Reshaping a nanobody loop against holo-ACP synthase

The surface this nanobody covered on holo-ACP synthase from Neisseriaceae was made of exposed strands, a neighbouring helix and some loops to one side. It mixed nonpolar patches with charged side chains and offered open backbone for hydrogen bonding. The structures here are models, and every effect on binding is a computed judgement of the modelled interface, with nothing measured.

The target sequence: MIYGIGTDLVRIDRIAKMCKSYGGNAVAKKILSRVEALEWPSATNPVTFLAKRFAAKEAFAKAVHTGLRSPVTLRHIGIGHNALGRPEFILEKPLAQWIEEKNIGSIHLSLSDEDNHIIAFVVAEYAK

The starting nanobody: QVQLQESGGGLVQAGGSLRLSCAASGITISRYTMAWYRQTPGKQRERIAIIANDDFTEYVDSVKGRFTISRDDAKNTMYLQMNSLIPEDTAVYYCNLVAKRRNISIVFWGRGTQVTVSS

In silico complex, binder last:
Amino acid sequence: MIYGIGTDLVRIDRIAKMCKSYGGNAVAKKILSRVEALEWPSATNPVTFLAKRFAAKEAFAKAVHTGLRSPVTLRHIGIGHNALGRPEFILEKPLAQWIEEKNIGSIHLSLSDEDNHIIAFVVAEYAK
Amino acid sequence: QVQLQESGGGLVQAGGSLRLSCAASGITISRYTMAWYRQTPGKQRERIAIIANDDFTEYVDSVKGRFTISRDDAKNTMYLQMNSLIPEDTAVYYCNLVAKRRNISIVFWGRGTQVTVSS
């Protein structure tokens, strides 16, 4: 049973402008979780790396009905990849506890990008 | 609640050895991927060794051959054996556990233990 759905559309050049204005590392510090920060230095396309994660986290926040409000924060929502290279969420403890309290089970993520846009799509399911 | 507690840090001379422990409570470690991270002041936290639920291990080049990650399921404790220590190994060492629930990963961190290698 679906708990909620979230989508977000992000212009890549919006993230590029932020990186130009504040520096890429400063933008990464604002957007990324601790786990994602470990991957950041080796990102082949830094702006797209940040844009995809920002879009995914906004979509996550919409899917769980809160927007980016504690404990649903950019720092607590991480994105990693499974063995097949598919994106999956990696949550910090405060958010994971909140997710369990809300009776939320599986949370699915799909990303697509074309030209200057990233779209993120998140589906959150109820637990049993 | 899940808690991770590191121990075994301290001051050691270059060339020496230390064994770090990470005791887990509230979770059974044998089912999950665990790792050791380290951090020097002003730098990002770095993953240096990982042990998967199937006991696959992997190390960064800077510690490969000198450090060994292992776990003792009976004691619910992960270890890092650190040999041939050099001053560059000076850092706070953190225990990390990644639990998987359905299709979500949940990350847990210990408080860290200081390792100081004197020349």

Residues are numbered sequentially along each chain, without an antibody numbering scheme. The binder's CDR3, residues 100 to 108 in particular, ran along the target's strand from E88 to L91 and reached the adjacent helix and a second strand, G105 to I107. Framework residues lay near the target's R34 and L38. Each variant was made from the best design so far, called the parent, and compared with it.

Following S105D in CDR3, the target was predicted to be bound far less well than by the parent. The binder's serine had rested against target I90 while its backbone hydrogen-bonded to F89 and L91, as paired strands do. The variant could not be placed reliably on the target. A larger, charged group beside nonpolar I90 may have disturbed that pairing.

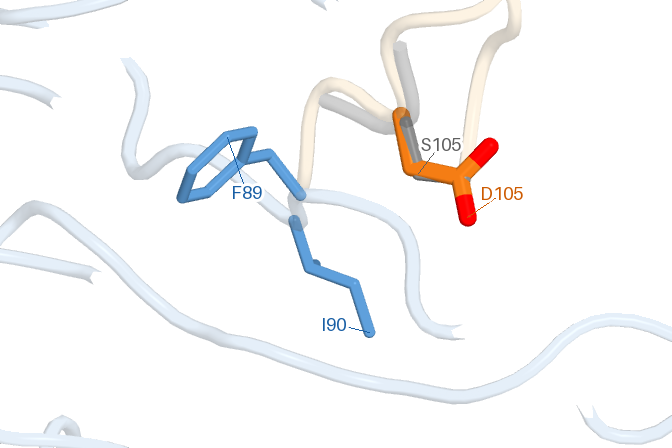
S105D laid onto the parent's pose near target F89 and I90, with the old side chain gray, the new one orange and target residues blue. Here and below, any dashes link polar atoms that lie close in one sampled model; the description keeps to bonds found in a majority of the models.

The N103V variant was expected to associate much less readily than the parent. This CDR3 asparagine had touched target S106 and made a hydrogen bond to the backbone of target I107. Valine has no polar group to offer there, a plausible reason why the model found no convincing binding position.

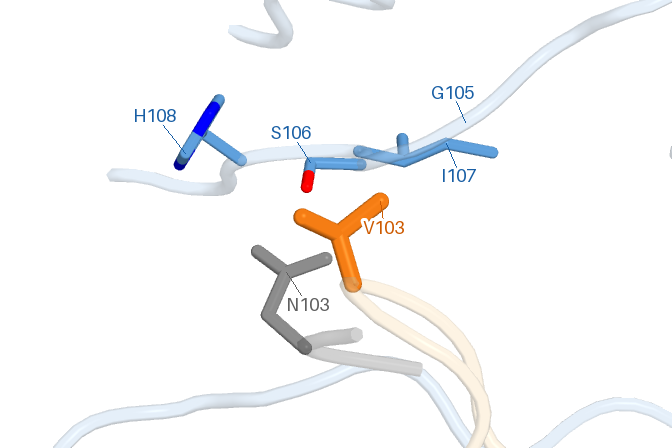
N103V overlaid on the parent's pose, beside target G105, S106, I107 and H108.

For I104L, predicted affinity was far lower than the parent's. The binder's isoleucine had sat against target L91 and I107, and with leucine the complex became uncertain. The two side chains are equally large and similarly greasy, so shape or backbone preference probably mattered, though the contacts do not show how.

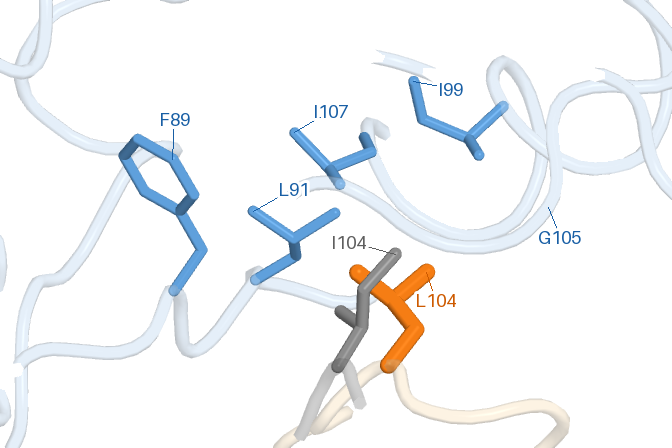
I104L with target F89, L91, I99, G105 and I107.

With I106F swapped in, the nanobody was computed to bind about as well as the parent. The binder's isoleucine had touched A96 on the target's helix, and phenylalanine kept that contact while also reaching L91 and E100. There seemed to be room for a ring, but the extra contact brought no clear gain, and the parent was kept.

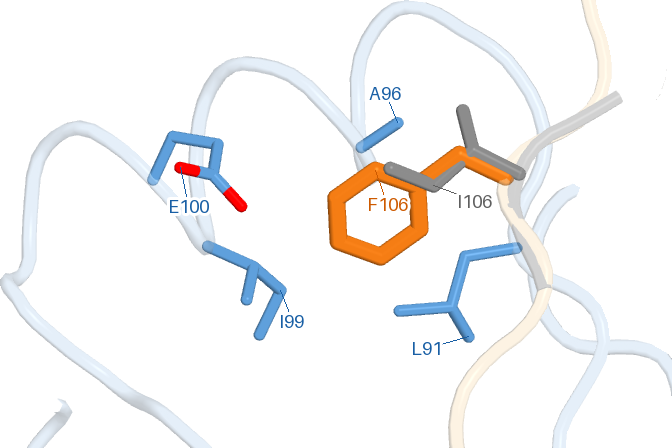
I106F among target L91, A96, I99 and E100.

After I104S, modelled binding was far weaker than the parent's, with no dependable placement. Serine is small and polar, and presumably could not cover target L91 and I107 as the binder's isoleucine had.

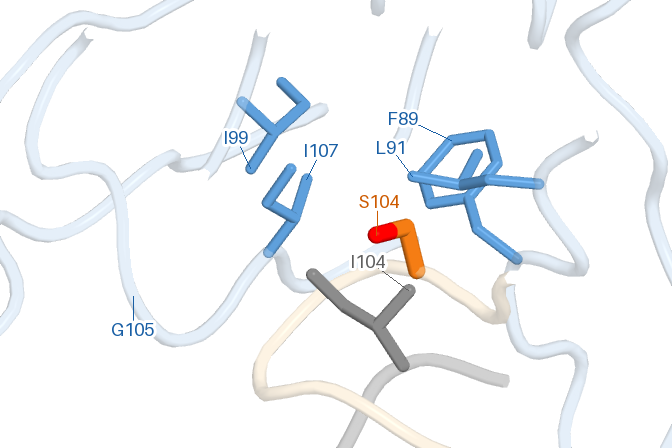
I104S superimposed on the parent's pose, with target F89, L91, I99, G105 and I107.

The N103D variant was predicted to engage the target much less readily than the parent, and its position was unresolved. Aspartate nearly matches asparagine in shape, but it is charged and its side chain cannot normally donate a hydrogen bond. Together with the valine result, this suggested that the binder's amide served as a donor to the backbone of target I107.

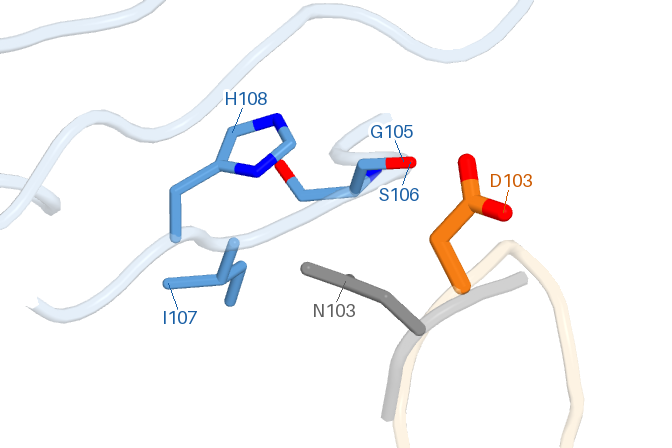
N103D set onto the parent's pose next to target G105, S106, I107 and H108.

S105P gave a far lower computed affinity than the parent. Proline lacks the backbone NH that serine could use in pairing with target F89 and L91, and its ring restricts the chain. Either could explain why no trustworthy complex emerged.

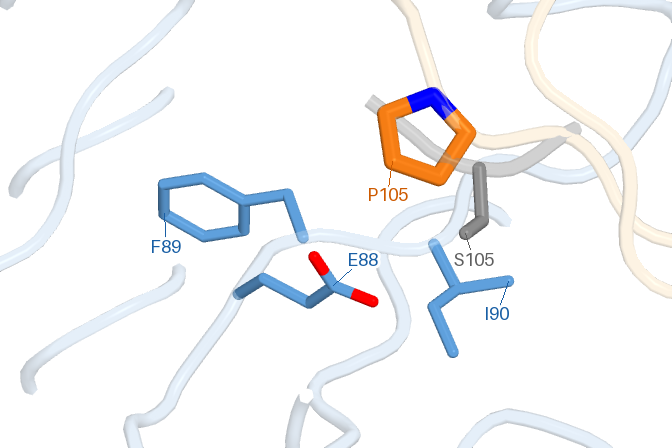
S105P beside target E88, F89 and I90.

Putting in R102P, I106V and F108Y together made a much weaker predicted binder than the parent. These CDR3 positions had touched target G105, A96 and K93, respectively, and the variant had no well-defined docking position. Proline might have distorted the loop, but the three effects could not be separated.

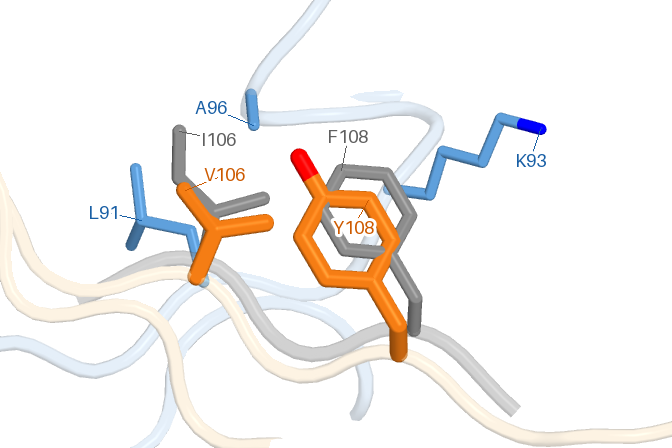
I106V and F108Y from this variant, with target L91, K93 and A96.

Following R101P, the target was expected to be held less well than by the parent, a plain drop but milder than the earlier ones. The binder's arginine had formed a salt bridge with E100 on the target's helix. Proline cannot make that bridge and also stiffens the backbone, so either change may lie behind the uncertain placement.

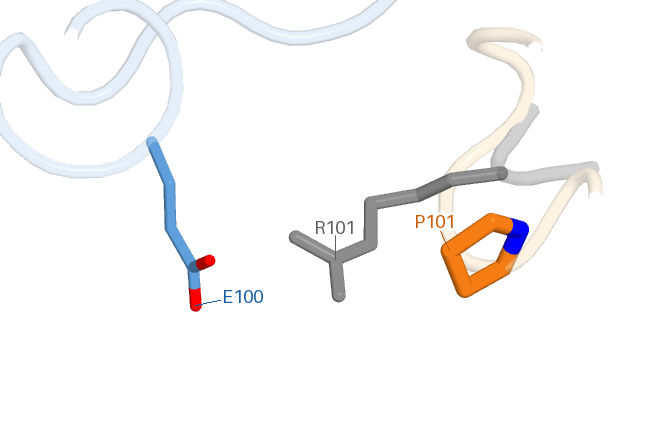
R101P near target E100.

The R102T variant was modelled as associating far less readily than the parent. The binder's arginine had lain against target G105, and with threonine the model could not settle on a complex. Glycine has no side chain and leaves the surface open, which a short, branched residue may be poorly shaped to cover.

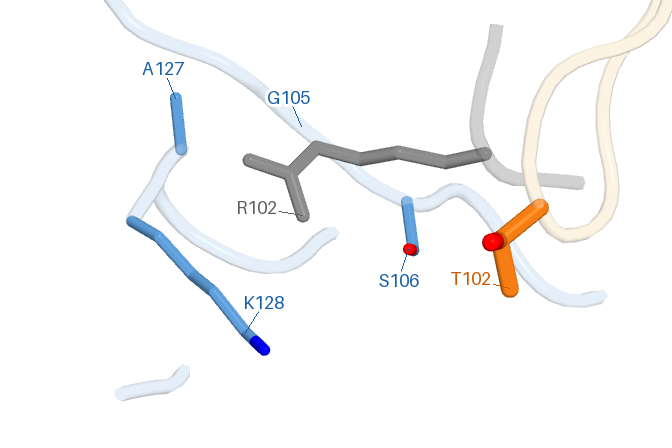
R102T with target G105, S106, A127 and K128.

For R102F, predicted affinity was far higher than the parent's. Where the binder's arginine had touched only target G105, phenylalanine also met S106 and A127. A broad, flat ring probably suited this patch of small residues, covering it without bringing along a charge. This variant became the parent.

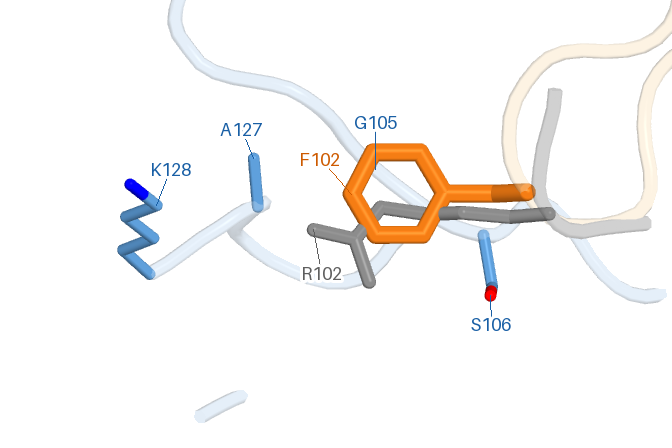
R102F alongside target G105, S106, A127 and K128.

With K100N, N103H and V107F swapped in, the nanobody came out a far weaker binder than the parent in the prediction. In the starting design, binder K100 had a salt bridge with target E88, and N103 bonded to the target's backbone. Binder V107 touched V35, I90 and E92 and paired with the backbone of L91. The variant lost a charge, replaced the amide and added bulk all at once, so its lack of a credible placement could not be pinned on any one mutation.

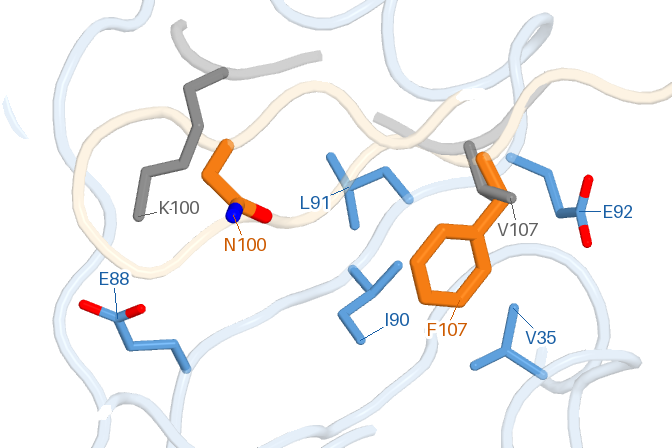
V107F and K100N laid onto the parent's pose, with target V35, E88, I90, L91 and E92.

Following I104Y, I106V and V107A, the target was predicted to be bound better than by the parent. The binder's tyrosine kept isoleucine's contacts with target L91 and I107 and extended to F89 and I99. Valine at 106 still touched target A96. Alanine at 107 gave up the contacts with V35, I90 and E92 but retained the backbone bond to L91.

Elsewhere, binder Y37 came against target V35 and binder N103 against target I107, while R101 traded close packing with target E100 for a salt bridge. Hydrogen bonds from binder V2 to target K93 and from binder Q44 to target A37 disappeared. Fuller filling of the nonpolar groove by tyrosine is an appealing explanation, but none of the mutations was tested alone. All three passed into the new parent.

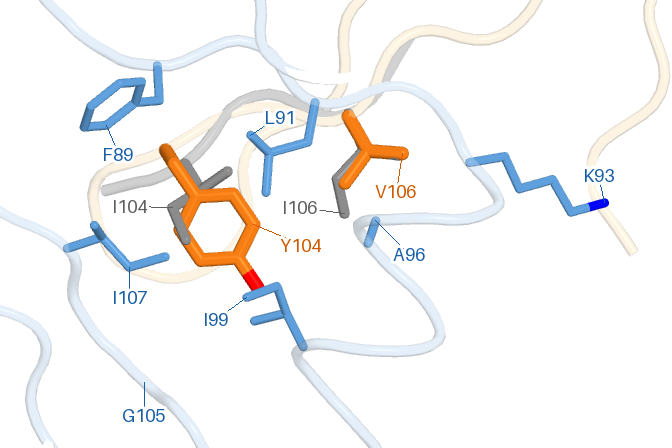
I104Y and I106V with target F89, L91, K93, A96, I99, G105 and I107.

The F102R variant, which restored the original residue, was expected to associate far less readily than the parent. The binder's arginine still reached target G105 and A127 but lost S106, and framework R47 picked up a contact with target L38. This single reversal showed that the predicted advantage of phenylalanine persisted after the neighbouring changes.

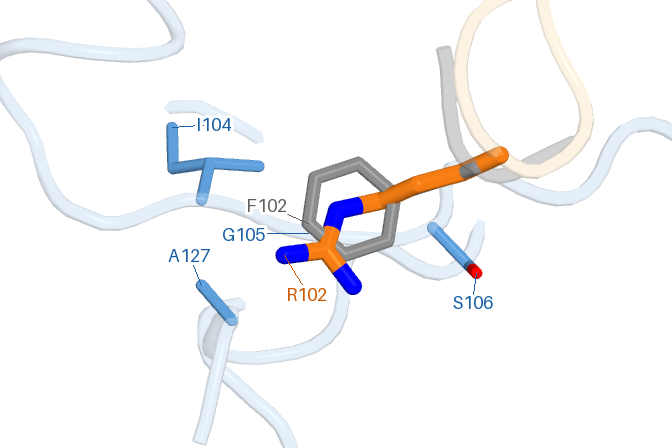
F102R beside target I104, G105, S106 and A127.

For F102V, Y104L and F108Y combined, computed affinity was far below the parent's, and the binding position was unclear. The binder lost both the ring over target G105, S106 and A127 and the ring among F89, L91, I99 and I107, while the residue that originally met K93 gained a hydroxyl. The result fitted the earlier single substitutions at 102 and 104, without revealing which mutation cost most.

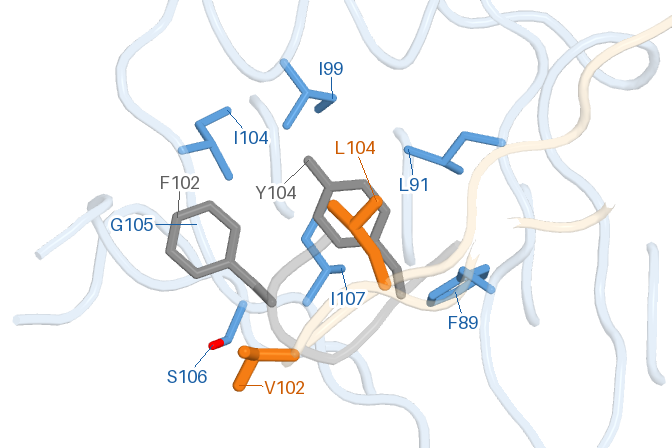
Y104L and F102V with target F89, L91, I99, I104, G105, S106 and I107.

Swapping in F102L, S105V and F108I left a much weaker predicted binder than the parent, again without a reliable complex. The binder's flat ring over target G105 became a branched chain, a bulkier residue faced I90, and the ring that began beside K93 was removed. Poorer coverage and crowding at the paired strand were both possible, but neither was isolated.

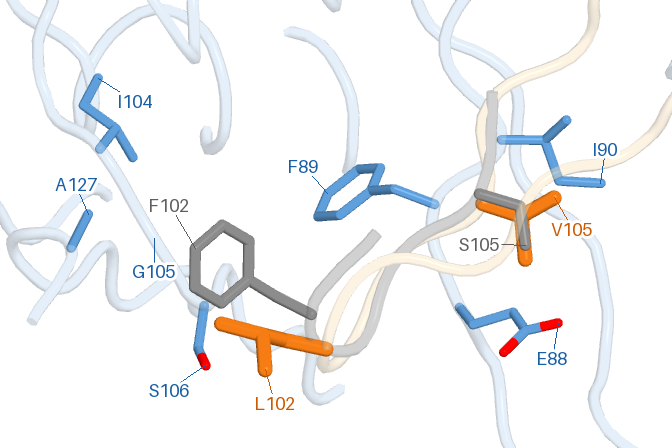
S105V and F102L with target E88, F89, I90, I104, G105, S106 and A127.

Following S105G, the target was predicted to be held better than by the parent. The binder's glycine lost serine's contact with target I90 yet kept the backbone hydrogen bonds to F89 and L91. Given the results with aspartate, proline and the valine-containing variant, this position seemed to need a free backbone and very little side chain, perhaps so that the strands could sit close together. The mutation was kept.

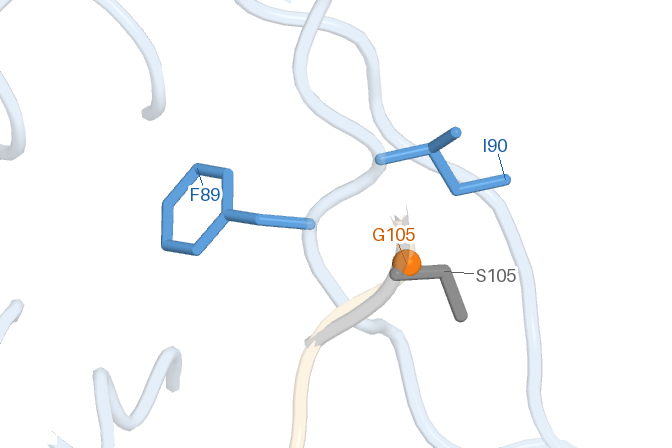
S105G next to target F89 and I90.

That variant was the best design overall. It carried R102F, I104Y, S105G, I106V and V107A, had a confidently modelled interface, and was predicted to bind far better than the starting nanobody.

Its sequence: QVQLQESGGGLVQAGGSLRLSCAASGITISRYTMAWYRQTPGKQRERIAIIANDDFTEYVDSVKGRFTISRDDAKNTMYLQMNSLIPEDTAVYYCNLVAKRFNYGVAFWGRGTQVTVSS

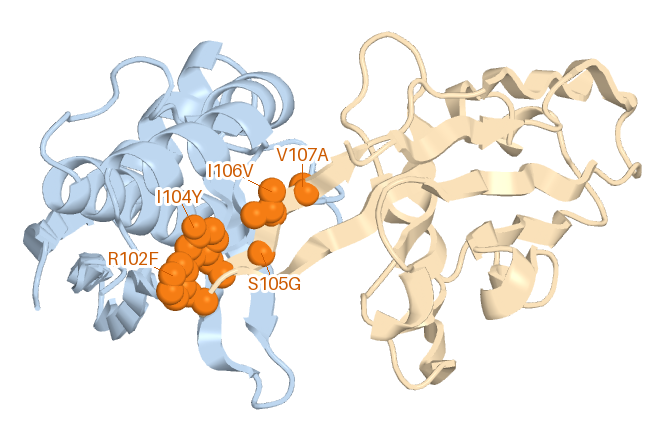
The whole final complex, with the target pale blue, the binder pale orange and the side chains that differ from the start as orange spheres.

Against this target, the predictions favor a CDR3 that pairs its backbone with target F89 and L91, using glycine at binder position 105 and accepting alanine at 107. They favor phenylalanine at 102 over the target's G105, S106 and A127, asparagine at 103 to bond with the backbone of target I107, and arginine at 101 facing target E100. Tyrosine at 104 suited the groove formed by target F89, L91, I99 and I107, although its support came from a combined change. Binder position 106 accepted nonpolar side chains of different sizes near target A96. The original contacts of binder K100 with target E88 and binder F108 with target K93 were absent from the final model, so they appear less central.

The predictions argue against proline at binder positions 101 and 105, aspartate at 103 or 105, valine at 103, leucine or serine at 104, and giving up the ring at 102. Overall, they favor aromatic side chains on the target's open and nonpolar patches, with small residues where the two backbones meet.